Side-chain substitutions in a minibinder against an Alteromonadales protein

The target was a putative polysaccharide biosynthesis protein from Alteromonadales, or one domain of it: MNIEKNSEDLLHAQHQAAENEKQSRQQISSMQEDQQLSNAELDDLKIIYAGTKDYQALNEYRELRTKLLNRCDHKNFVCMISSITPGAGSTHISINLAASIALDLSKTALIIDCNTHNKTSPNYFKIKSEFGLTNFLGQDTDDIEDIIYQSGIPRVRFIPIGIKKESAAEYFSSEKMELFIQRLKERYPDRFIILDTPPIERHAESQILVSLCDFTLLVTRYAKASKDQIQAAIDLVGEEKLAGIIFNN

The starting design was a 71-residue minibinder: MKDSEIAAIFDKLEAILDRSGGNPSPEEKAEATRLIANFDGHLIVFDADDPDSMKLAVKLGRLIIRYHKLQ

The site centered on the target's last strand, Gly244 to Asn249, which paired with a binder strand. Target helices carrying Gln56, Glu60 and Arg71 flanked this pairing, while the target loop from Tyr222 to Ser226 faced the binder's third helix.

All structures and binding changes here were computed by a model, not measured. Each candidate was made from, and compared with, the best design so far, called the template.

For Asp40Leu, the predicted change in binding was a decrease. Both side chains at this binder loop position only grazed target Asn249, so the contacts offered no explanation.

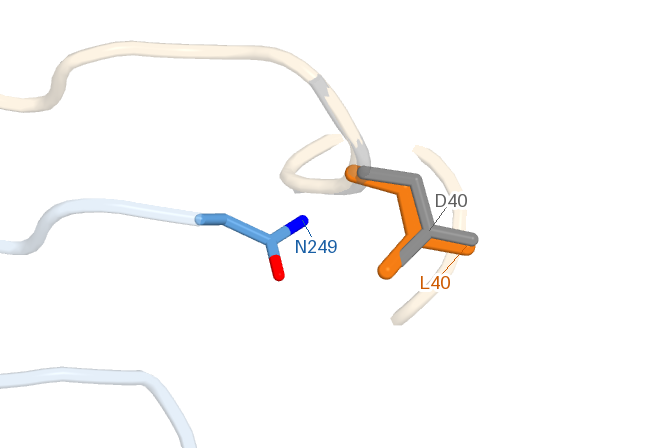
Asp40Leu near target Asn249, with the old side chain gray, the new one orange and the target blue. Here and below, any dashes link polar atoms that lie close in one sampled model; the discussion ignores those that don't recur across predictions.

With Ala48Ile, the binder was predicted to fall far short of the template. This loop residue still lay against target Leu242 and Ala243, but lost its backbone hydrogen bond to Ala243, and distant bonds to target Asn249 also disappeared. The branched side chain probably pushed the adjoining strand out of place.

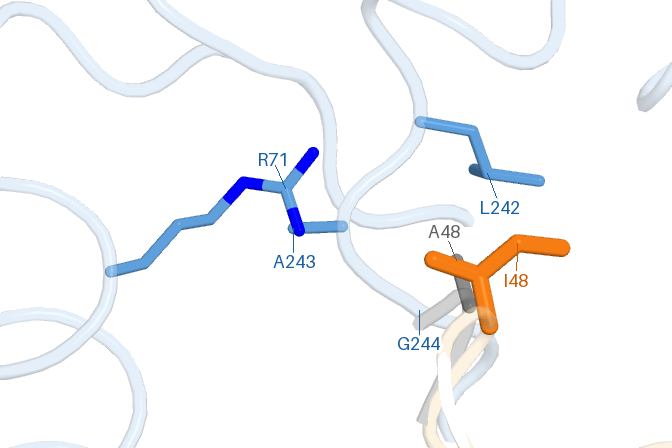
Ala48Ile with target Arg71, Leu242, Ala243 and Gly244.

After Phe39Tyr, modeled binding deteriorated sharply. In the binder's second helix, phenylalanine had bonded through its backbone to target Asn249, whereas tyrosine rested on target Tyr222. Accommodating the extra hydroxyl may have shifted the residue.

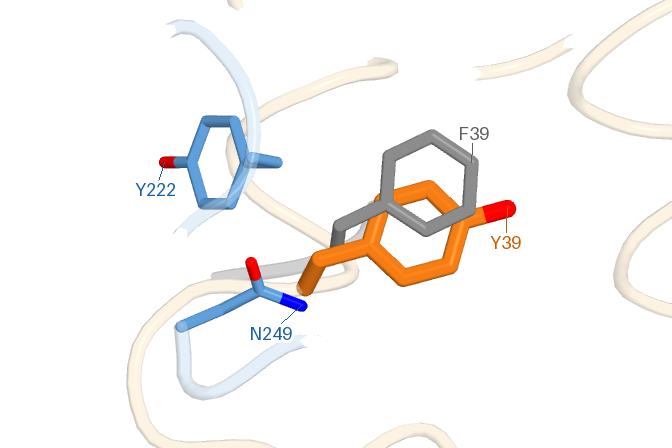
Phe39Tyr with target Tyr222 and Asn249.

Following Phe46Leu, the target was expected to be bound far more weakly. This strand residue kept its backbone bond to target Ile245 but moved its packing from Ile245 to Phe247. Binder Met54 also lost Ile245, and two bonds to target Asn249 vanished, suggesting that the aromatic ring helped seat the interface.

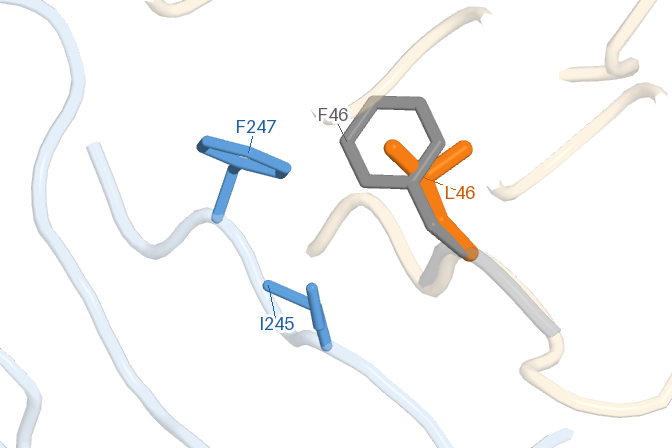
Phe46Leu with target Ile245 and Phe247.

Met54Phe brought a large decrease in computed binding. Methionine in the binder's third helix had fitted against target Ile234 and Ile245. A rigid ring may have been too bulky there, but the candidate could not be placed reliably on the target, leaving its contacts unknown.

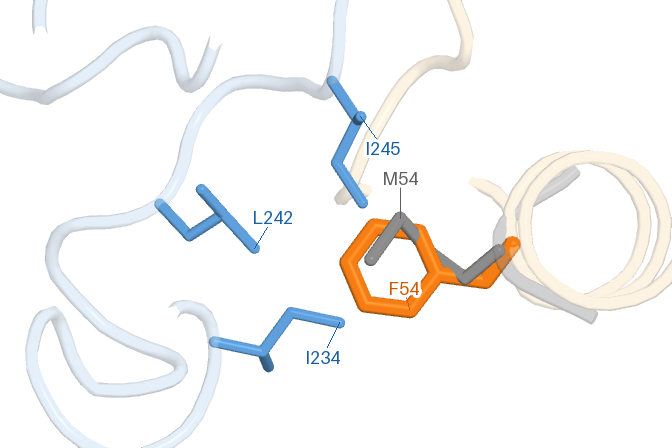
Met54Phe with target Ile234, Leu242 and Ile245.

The His42Glu/Asp49Glu candidate greatly underperformed the template in the prediction. Histidine on the binder strand had hydrogen-bonded to target Gln56 and Glu60; glutamate kept the first bond but put a negative charge beside Glu60. Binder loop position 49 retained its salt bridge to target Arg71. Repulsion at 42 was therefore the likelier cause, though neither substitution was tested alone.

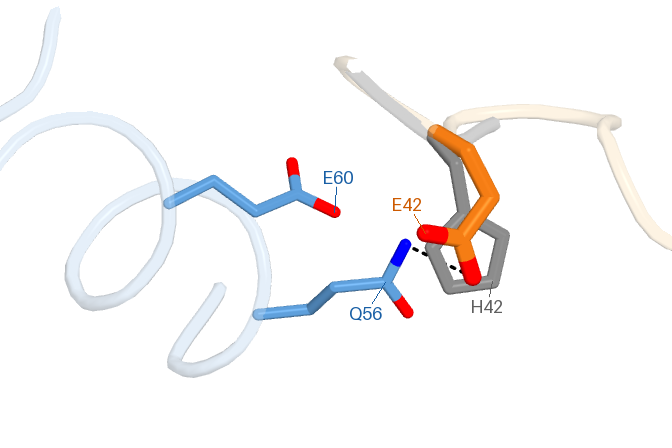
His42Glu with target Gln56 and Glu60.

After Arg62Gln, predicted binding remained comparable, and the template was kept. Both side chains lay against target Lys227 from the third helix. Removing the positive charge gave no clear benefit, even with a new backbone bond between binder Gly41 and target Asn249.

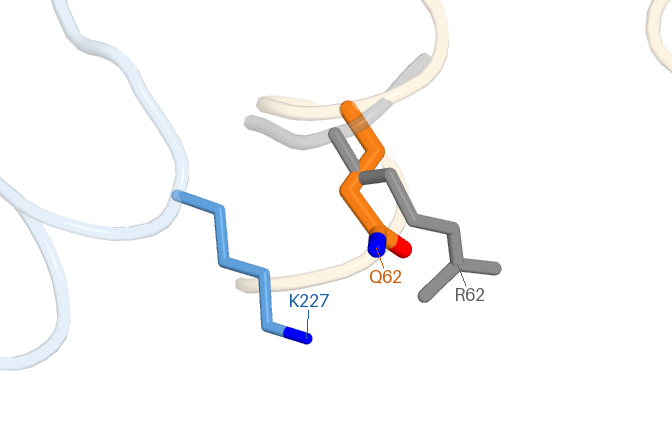
Arg62Gln with target Lys227.

Following Gly41Gln, weaker binding was expected. Glycine at the start of the binder strand had made a backbone hydrogen bond to target Gln56. Glutamine lost it and only brushed target Gln56, Glu60 and Asn249, apparently offering nothing in exchange.

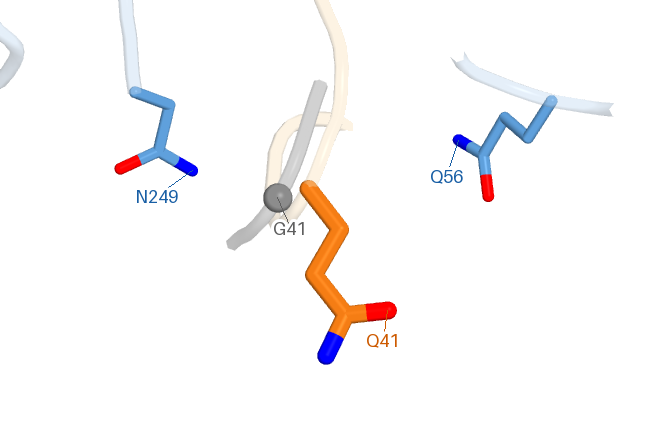
Gly41Gln with target Gln56 and Asn249.

For Ile64Ser, the model gave an increase in binding. Serine in the third helix preserved the packing against target Tyr222 and Ala223 and added a hydrogen bond to the Ala223 backbone. A small polar group plausibly suited this close approach to the loop. Elsewhere, binder Ala57 reached target Ile245, and binder Asp40 replaced Phe39 and His42 in bonding to target Asn249. This candidate became the template.

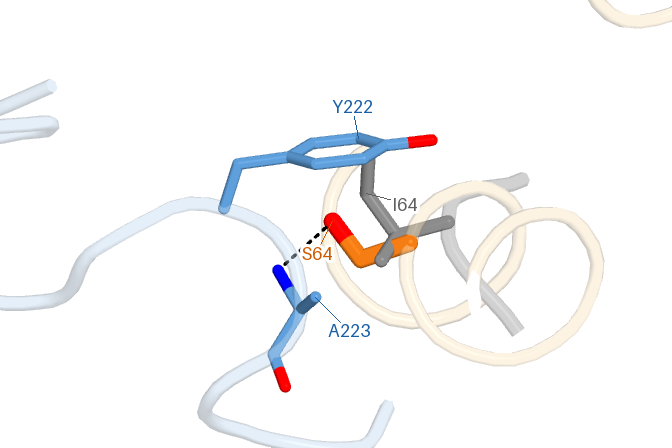
Ile64Ser with target Tyr222 and Ala223.

With Ser64Trp, the binder was predicted to underperform the new template. Tryptophan spread over target Tyr222, Phe247 and Asn249 but gave up the bond to Ala223. Broader packing apparently could not replace serine's close polar fit.

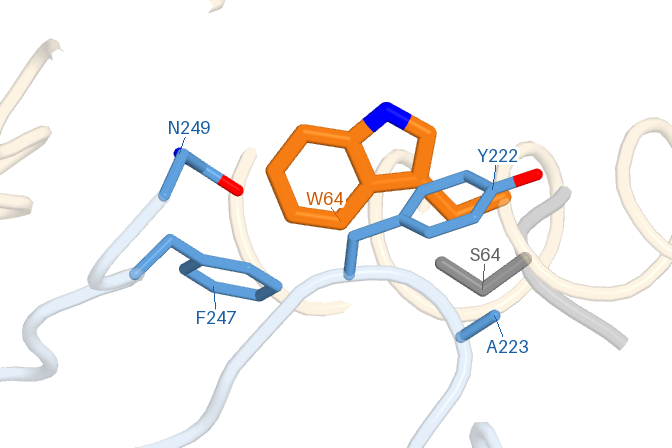
Ser64Trp with target Tyr222, Ala223, Phe247 and Asn249.

After Asp40Val/Ser64Arg, computed binding deteriorated. Valine lost aspartate's hydrogen bond to target Asn249. Arginine lay against target Ala223 and Ser226, without serine's hydrogen bond or its contact with Tyr222. Either substitution could have been responsible.

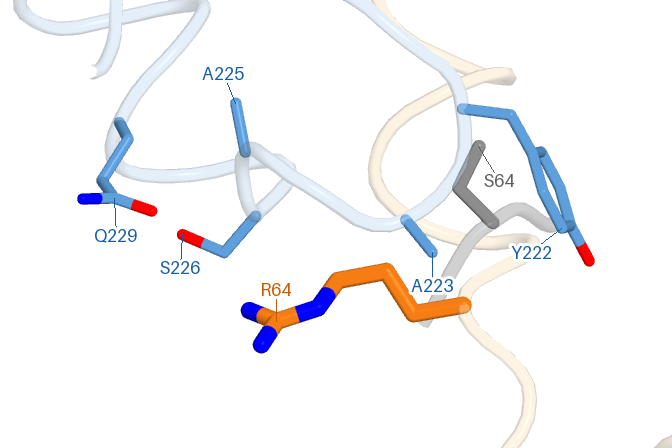
Ser64Arg with target Tyr222, Ala223, Ala225, Ser226 and Gln229.

Following Ile44Leu/Leu60Tyr, the target was expected to be bound more tightly. On the binder strand, Leu44 kept the backbone bond to target Phe247 but lost the packing. In the third helix, Tyr60 stayed against Phe247, left target Tyr222 and gained a hydrogen bond to target Asn249, which a leucine side chain cannot make. Asn249 also exchanged its bond with binder Asp40 for bonds to the backbones of Phe39, Gly41 and His42. Better anchoring of the strand's end may explain the gain, though neither substitution could be credited alone. Both entered the template.

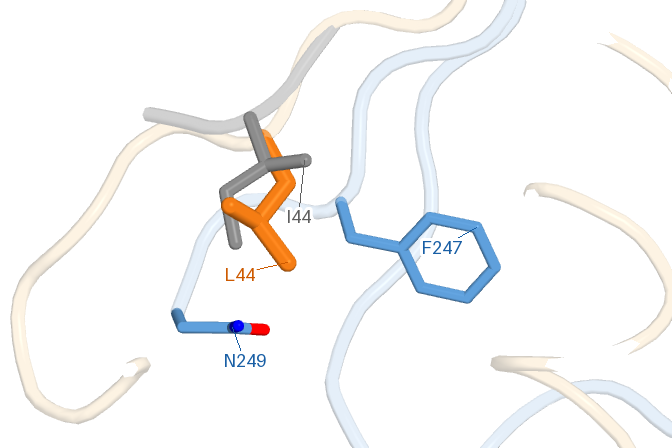
Ile44Leu with target Phe247 and Asn249.

Phe10Leu produced an increase in predicted binding. Neither residue, in the binder's first helix, touched the target consistently. Binder Leu44 now settled against target Phe247 while Ala57 drew away from target Ile245, so the effect was probably indirect, through repacking within the binder. The substitution was carried forward.

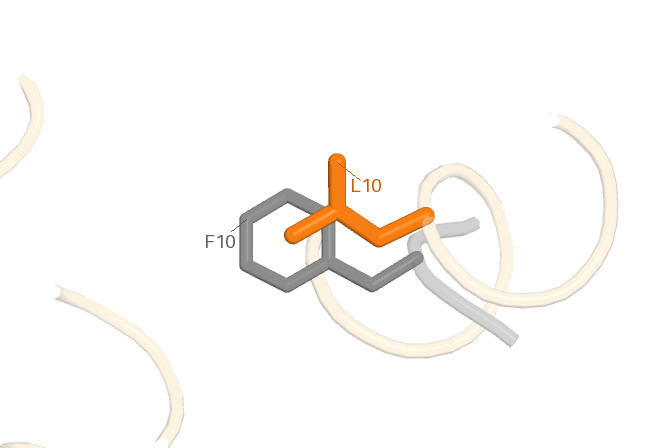
Phe10Leu, with no target residue close enough to be drawn.

The Ser64Glu candidate fell below the template in the model. Glutamate still bonded to the backbone of target Ala223 but no longer nestled against that residue, and binder Ile36 and His68 lost contacts with target Tyr222. A hydrogen bond alone thus seemed insufficient; serine's small size probably mattered too.

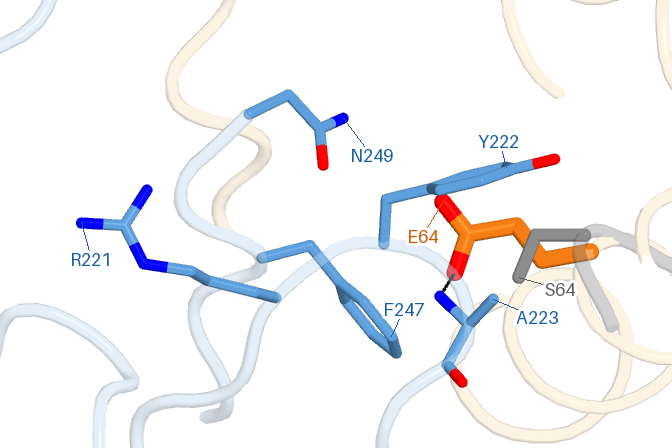
Ser64Glu with target Arg221, Tyr222, Ala223, Phe247 and Asn249.

After His42Tyr/Phe46Arg, modeled binding deteriorated greatly. Both strand positions kept their backbone pairing. However, tyrosine merely leaned on target Glu60, without histidine's bonds to Gln56 and Glu60, and arginine lost phenylalanine's packing against target Phe247. Lost polar bonds and a charge beside a hydrophobic surface could both have contributed.

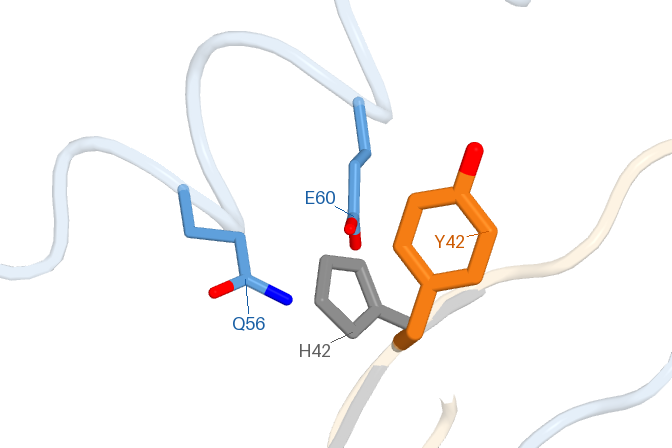
His42Tyr with target Gln56 and Glu60.

Following Phe46Val/Ala57Phe, much weaker binding was expected. Valine touched target Ile245 and Phe247, and the new ring in the third helix reached Phe247, which alanine had only skimmed. Meanwhile binder Leu44 lost its packing on Phe247, and Val58 lost target Lys227. A ring supplied from the helix seemed a poor replacement for one on the strand, although the two effects were not separated.

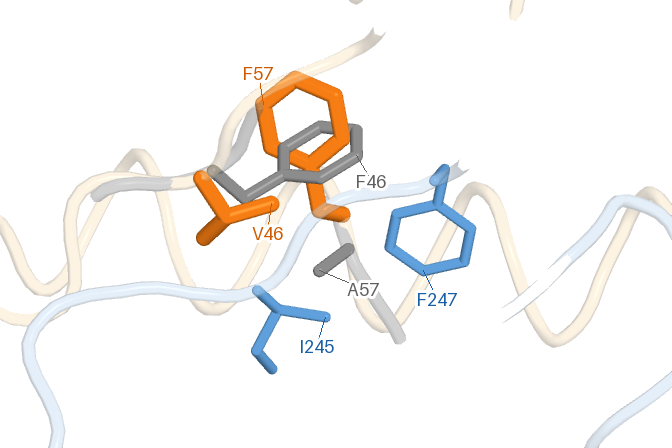
Phe46Val/Ala57Phe with target Ile245 and Phe247.

For Tyr67Thr, the model reported essentially no change in binding, and the template stood. Both residues, late in the third helix, made only marginal contact with target Tyr222. Binder His68 lost its hydrogen bond to Tyr222 at no evident cost.

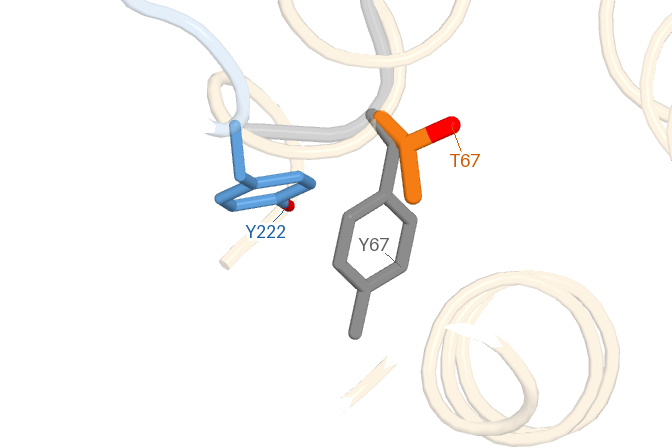
Tyr67Thr with target Tyr222.

With Gly41Asn, the binder was predicted to perform like the template, which was retained. Asparagine preserved the backbone bonds to target Gln56 and Asn249. Those bonds seemed to matter more than glycine itself, although glutamine had been tried on an earlier template.

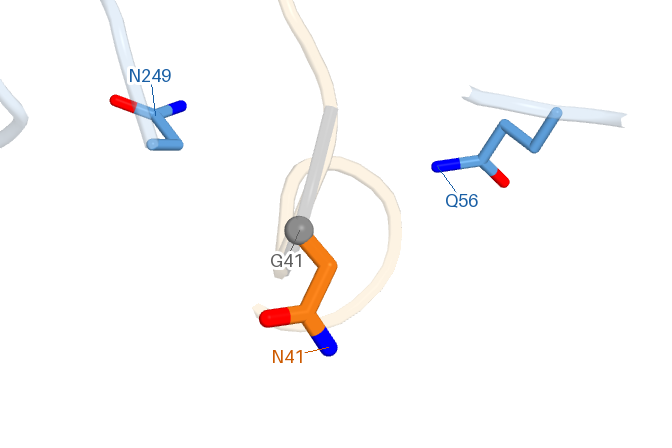
Gly41Asn with target Gln56 and Asn249.

The best design overall carried Phe10Leu/Ile44Leu/Leu60Tyr/Ile64Ser. It had a confidently modeled interface and was predicted to bind far better than the start. Its sequence was: MKDSEIAAILDKLEAILDRSGGNPSPEEKAEATRLIANFDGHLLVFDADDPDSMKLAVKYGRLSIRYHKLQ

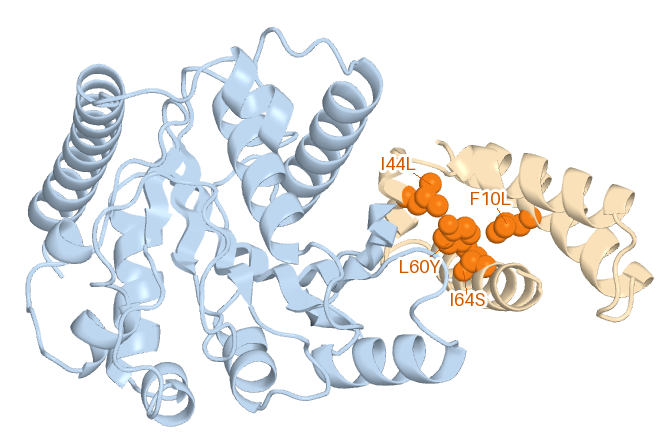
The final complex, with the target pale blue, the binder pale orange and side chains that differ from the start as orange spheres.

The predictions favored a binder strand, positions 41 to 46, paired with the target's last strand and supported by matching side chains. His42 supplied hydrogen bonds to target Gln56 and Glu60, while Leu44 and aromatic Phe46 covered target Phe247. Leu43, never varied, lay among target Tyr61, Ile93 and Ile246. Beyond the strand, the favored design kept a small residue at 48 and an acid at 49 facing target Arg71. Its helices offered phenylalanine at 39, flexible methionine at 54, tyrosine at 60 (tested only with Leu44), small polar serine at 64 and, away from the interface, leucine at 10.

Binder positions 62 and 67 tolerated the changes tried, and 41 accepted asparagine. The predictions argued against added bulk at 39, 48, 54 or 64, leucine at 40, an acid facing target Glu60, and loss of the ring at 46.